The surface this antibody covers, on a DUF5666 domain-containing protein from Hyphomicrobiales, is made of strands and their adjoining loops. It mixes threonines and other polar residues with a few hydrophobic and charged side chains.

Target sequence: MSNFVQNNCRVLGTHLTGTTNTTVLTATGYTQVIGVRLSNITSSDKTASVGFYSISATDEYKLLFQHIVPANSAVWLPLDAFALNVGDEIRVQASAANSIDVVTSIAEVPGRSG

Starting antibody Fv: VH: QVQLQESGPGLVKPSETLSLTCTVSGFSVSNSDWHWVRQAPGKGLEWLGVILSSGFTLYNTPFTSRLTISVDTSKNQFSLKLSSVTAADTAVYYCARFPMEEGAHWGQGTLVTVSS VL: EIVLTQSPDFQSVTPKEKVTITCRASQSVDSFLHWYQQKPDQSPKLLIKHATTLLSGIPSRFSGSGSGTDFTLTINSLEAEDAATYYCQQTSSLPWTFGQGTKLEIK

Antibody residues carry H: or L: for the heavy or light chain and are numbered sequentially along each, while target residues have no prefix. Each step makes one mutation in the parent, the best design so far. All structures and effects here come from computation, so they are plausible predictions that no experiment has checked.

We begin with H:F98Y in CDR-H3, which is predicted to be harmless. Phenylalanine only grazes Y53 and T58, whereas tyrosine rests against T58. The closer contact brings no evident benefit, so the parent keeps phenylalanine.

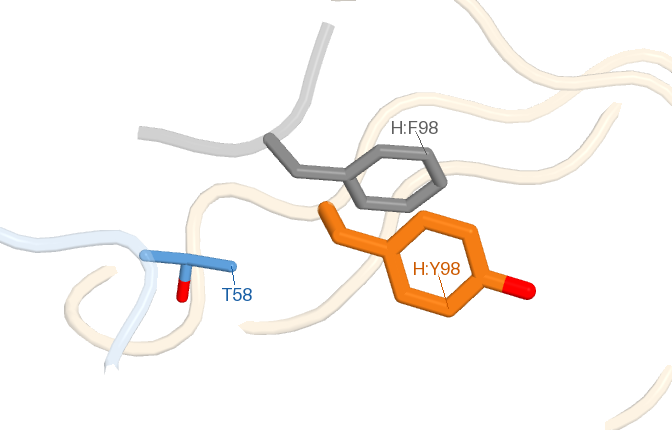
H:F98Y beside T58, with the old side chain in gray, the new one in orange and the target in blue. The close-ups each come from a single predicted structure, whose polar contacts are dashed; the text goes by what most predictions agree on, which may be fewer bonds.

With L:W96G in CDR-L3, predicted affinity decreases sharply. Tryptophan lies against I55 and T58, and with glycine the model finds no reliable placement for the antibody. Removing the large ring probably takes away a central support of the interface.

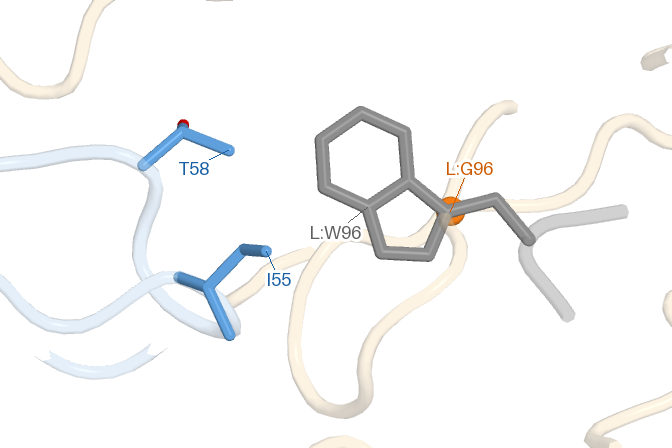
L:W96G laid onto the parent's pose, with I55 and T58.

H:F56K in CDR-H2 is favored by the calculation and becomes the parent. Phenylalanine sat against T28, while lysine lies along T26. Nearby, H:S53 gains a hydrogen bond to R91, and H:S54 moves its packing from T26 to T23 and hydrogen-bonds to E89. An unfavorable approach between H:D33 and E89, both negative, disappears, as does a hydrogen bond from L:H50 to the A57 backbone. The benefit may come from this wider rearrangement as much as from the lysine itself.

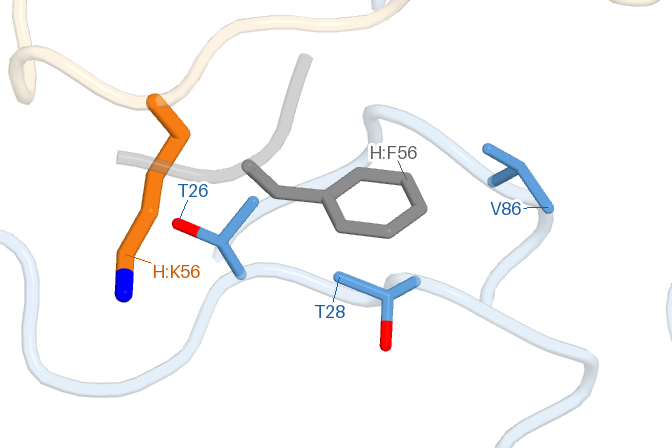
H:F56K with T26, T28 and V86.

In the same loop, H:S54G leaves predicted affinity about unchanged. Serine's hydrogen bond to E89 goes, and glycine hardly reaches T23, but H:L52 now presses against E89, which may compensate. Serine stays.

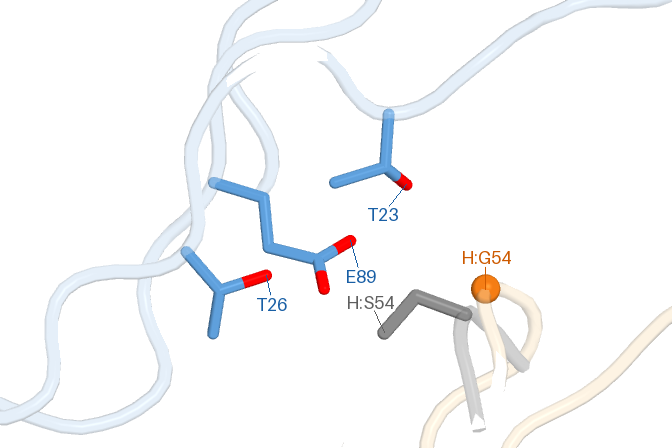
H:S54G with T23, T26 and E89.

The next step is H:E101K in CDR-H3, and predicted affinity increases. Glutamate held a negative charge close to the equally negative D59. Lysine lies against that aspartate and forms a salt bridge, so a likely repulsion becomes an attraction. The mutation joins H:F56K in the parent.

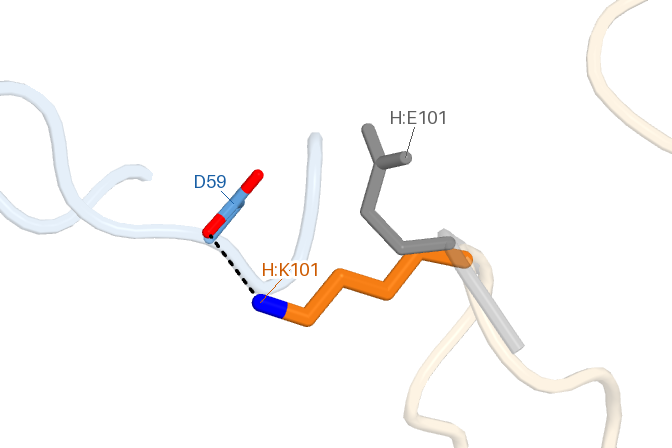
H:E101K beside D59.

The H:K101A variant is expected to be a much weaker binder. Alanine loses the salt bridge and nearly all contact with D59. Simply avoiding a negative charge here appears insufficient: lysine's positive charge, its reach or both seem to contribute, and it is retained.

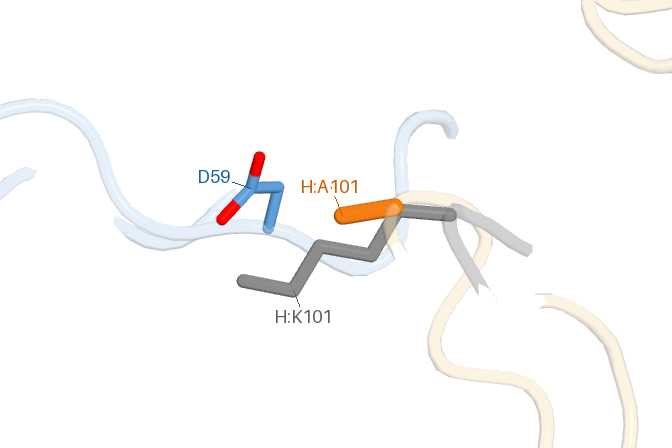
H:K101A beside D59.

H:F98M, also in CDR-H3, is strongly disfavored by the calculation. In this parent, the backbone of H:F98 hydrogen-bonds to T58, whereas methionine makes only a glancing contact. Since tyrosine was tolerated earlier, an aromatic ring may help shape the loop in a way that flexible methionine cannot.

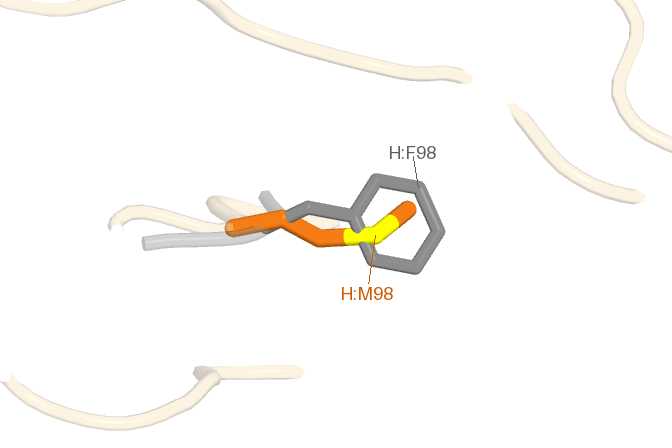
H:F98M, with no target residue near enough to be drawn.

Back in CDR-H2, H:L58Y is predicted to be very harmful. Leucine makes a hydrophobic contact with V86, and the tyrosine variant cannot be positioned on the target with confidence. A longer, rigid side chain with a polar tip may not fit this spot.

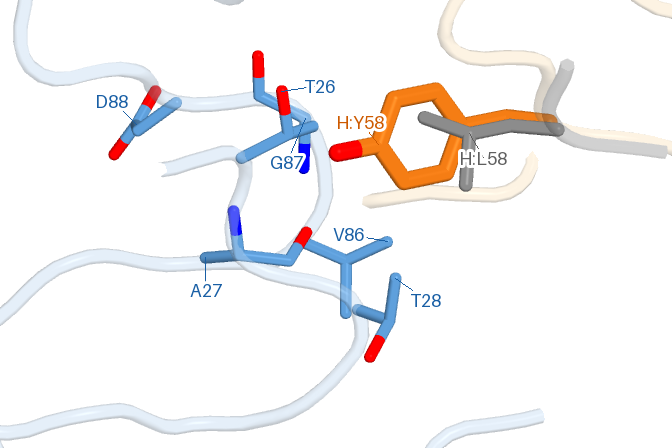
H:L58Y overlaid on the parent's pose, near T26, T28, V86 and G87.

For L:W96S in CDR-L3, predicted affinity decreases steeply. As with glycine, no dependable binding arrangement emerges. A small polar side chain presumably cannot replace the broad surface that tryptophan offers I55 and T58.

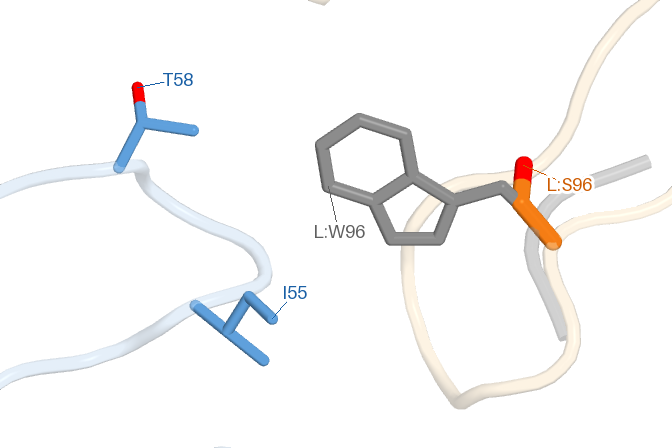
L:W96S with I55 and T58.

L:W96F is also expected to give a far weaker binder. Phenylalanine preserves aromatic character, yet the antibody's placement is again uncertain. Taken together, the substitutions suggest that the site at I55 and T58 needs the particular size or shape of tryptophan's double ring, which the parent keeps.

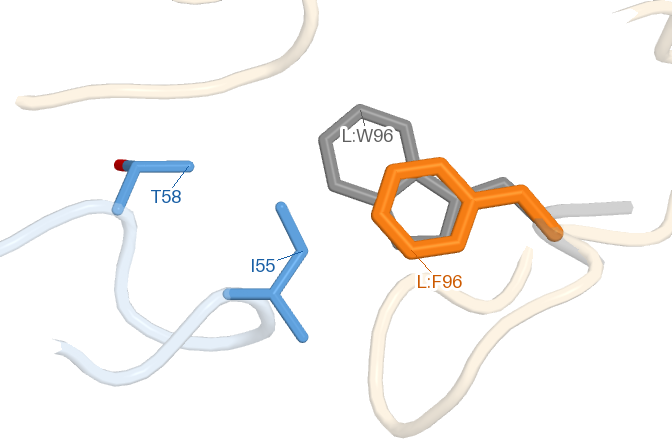
L:W96F with I55 and T58.

H:P99V in CDR-H3 is predicted to be helpful and is carried forward with both lysines. Proline and valine each just brush T58, and neighboring H:F98 loses its backbone hydrogen bond to that residue, so the contacts do not explain the gain. One possibility is that releasing proline's constraint on the backbone lets the loop settle more comfortably.

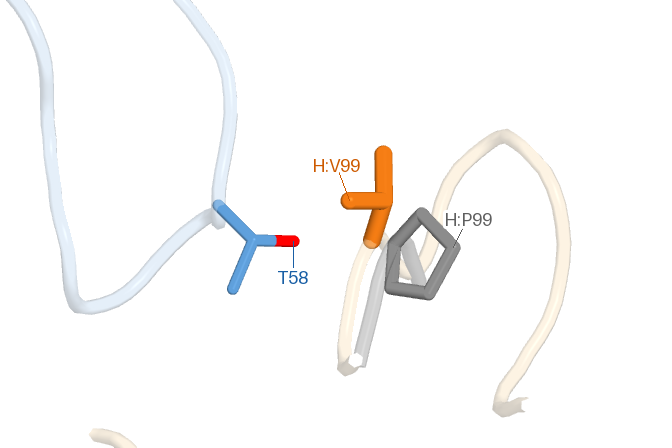
H:P99V beside T58.

In CDR-H1, the calculation strongly disfavors H:D33P. Aspartate both rests on Y53 and hydrogen-bonds to it, while proline touches Y53 and E89 without that bond. The antibody also shifts: H:S54 loses its contacts with T23 and E89, and H:K56 leaves T26. New contacts, from H:L52 to G87, H:S53 to E89 and H:S54 to T26, apparently do not make up the difference.

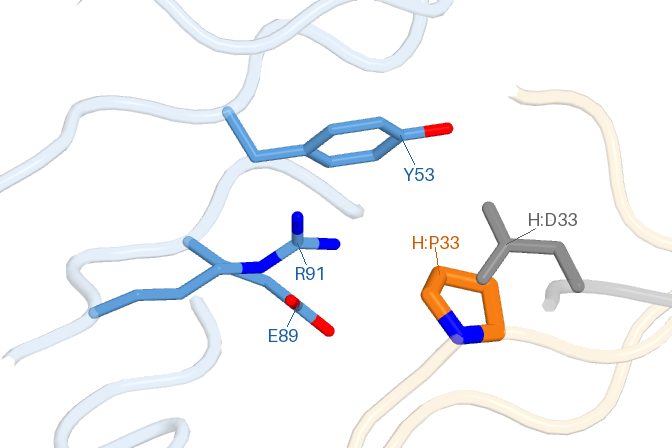
H:D33P with Y53, E89 and R91.

With H:L52F in CDR-H2, predicted affinity decreases. Leucine sits at the edge of contact with T26, I55, G87 and E89, and the larger phenylalanine packs against T26 and G87. H:S53 gains a hydrogen bond to T23, but H:S54 loses its bond to E89, and H:D33 stops packing on Y53 and ends up near E89's negative charge. The extra bulk seems to improve local contact at its neighbors' expense, so leucine stays.

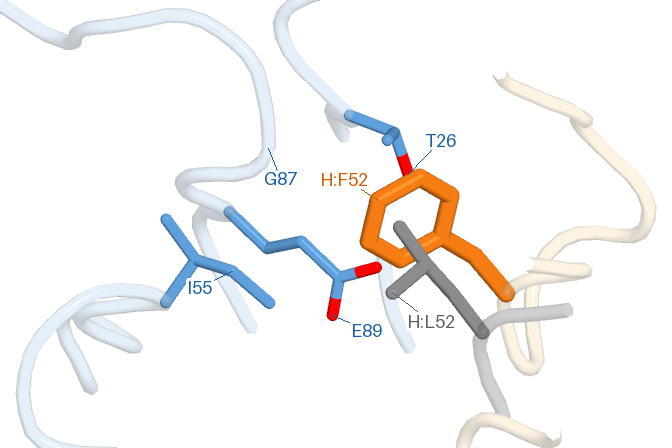
H:L52F among T26, I55, G87 and E89.

L:S92N in CDR-L3 is predicted to be harmless, and the parent is unchanged. This position hydrogen-bonds to S56 through its backbone, which asparagine does just as serine did.

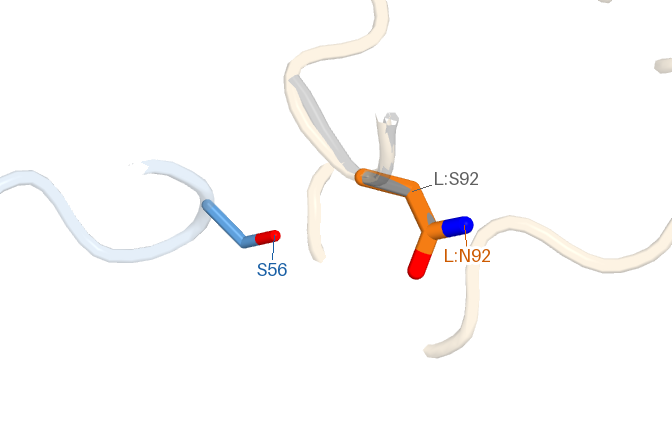
L:S92N beside S56.

Further along that loop, L:L94R is predicted to be very harmful. Leucine nestles against I55 and V86, while the arginine variant has no trustworthy modelled fit. A long, charged side chain is probably a poor match for these two hydrophobic residues.

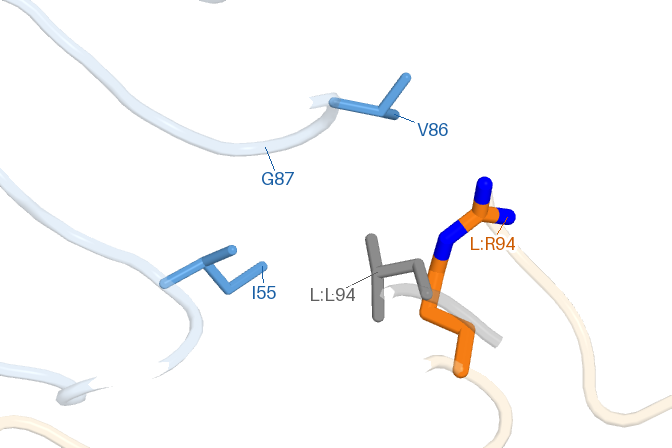
L:L94R with I55, V86 and G87.

The L:S92A variant is expected to bind about as well as the parent and is not adopted. The backbone hydrogen bond to S56 survives again. With serine, asparagine and alanine faring alike, the side chain seems to matter little.

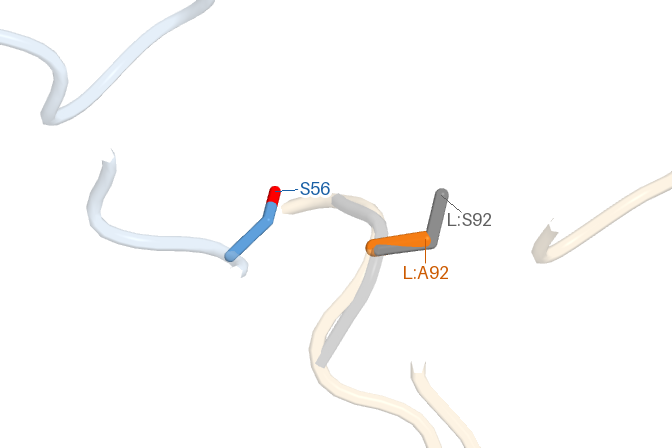
L:S92A beside S56.

H:D33Y in CDR-H1 brings a large decrease in predicted affinity. Tyrosine still lies against Y53 but lacks aspartate's hydrogen bond, and L:L94 loses its contact with V86. Both proline and tyrosine keep the packing and lose the bond, which suggests that a compact hydrogen-bond acceptor suits this position.

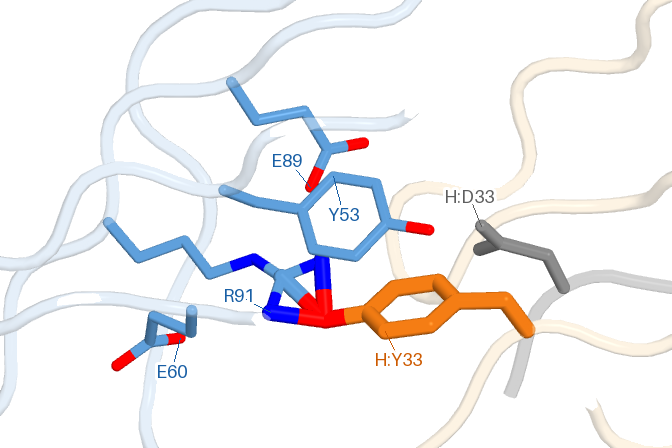
H:D33Y with Y53, E60, E89 and R91.

The best design of the series carries H:F56K, H:P99V and H:E101K. It is expected to be a much stronger binder than the start, and its interface is modelled with confidence.

Its sequence: VH: QVQLQESGPGLVKPSETLSLTCTVSGFSVSNSDWHWVRQAPGKGLEWLGVILSSGKTLYNTPFTSRLTISVDTSKNQFSLKLSSVTAADTAVYYCARFVMKEGAHWGQGTLVTVSS VL: EIVLTQSPDFQSVTPKEKVTITCRASQSVDSFLHWYQQKPDQSPKLLIKHATTLLSGIPSRFSGSGSGTDFTLTINSLEAEDAATYYCQQTSSLPWTFGQGTKLEIK

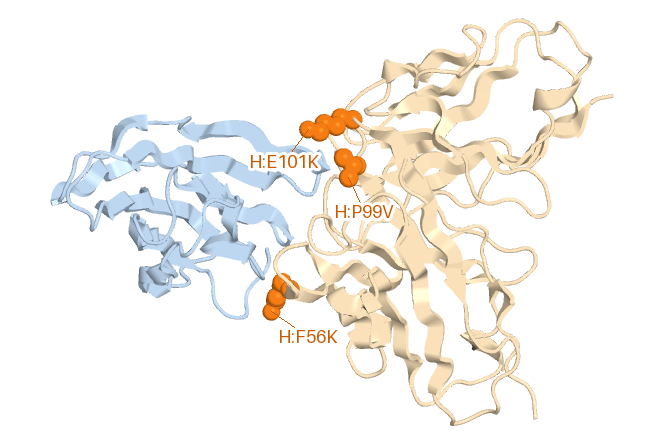
The whole final complex, with the target in pale blue, the antibody in pale orange and the side chains that differ from the start as orange spheres.

Against this target, the predictions favor a binder that covers I55, T58 and V86 with closely fitting hydrophobic side chains: tryptophan at L:96 and leucines at L:94 and H:58. Among polar contacts, they favor lysine at H:101 to pair with D59 and aspartate at H:33 to hydrogen-bond to Y53. Lysine is preferred to phenylalanine at H:56, beside T26. CDR-H3 does best with an aromatic ring at H:98 and valine rather than proline at H:99, perhaps for reasons of loop shape. There is more freedom at L:92, which meets S56 through its backbone, and at H:54, where glycine can replace serine.

The same predictions argue against shrinking L:W96, even to phenylalanine, putting arginine beside I55 and V86, or facing D59 with glutamate or alanine. They also discourage proline or tyrosine at H:33 and swapping the leucines at H:52 and H:58 for bulkier aromatic rings.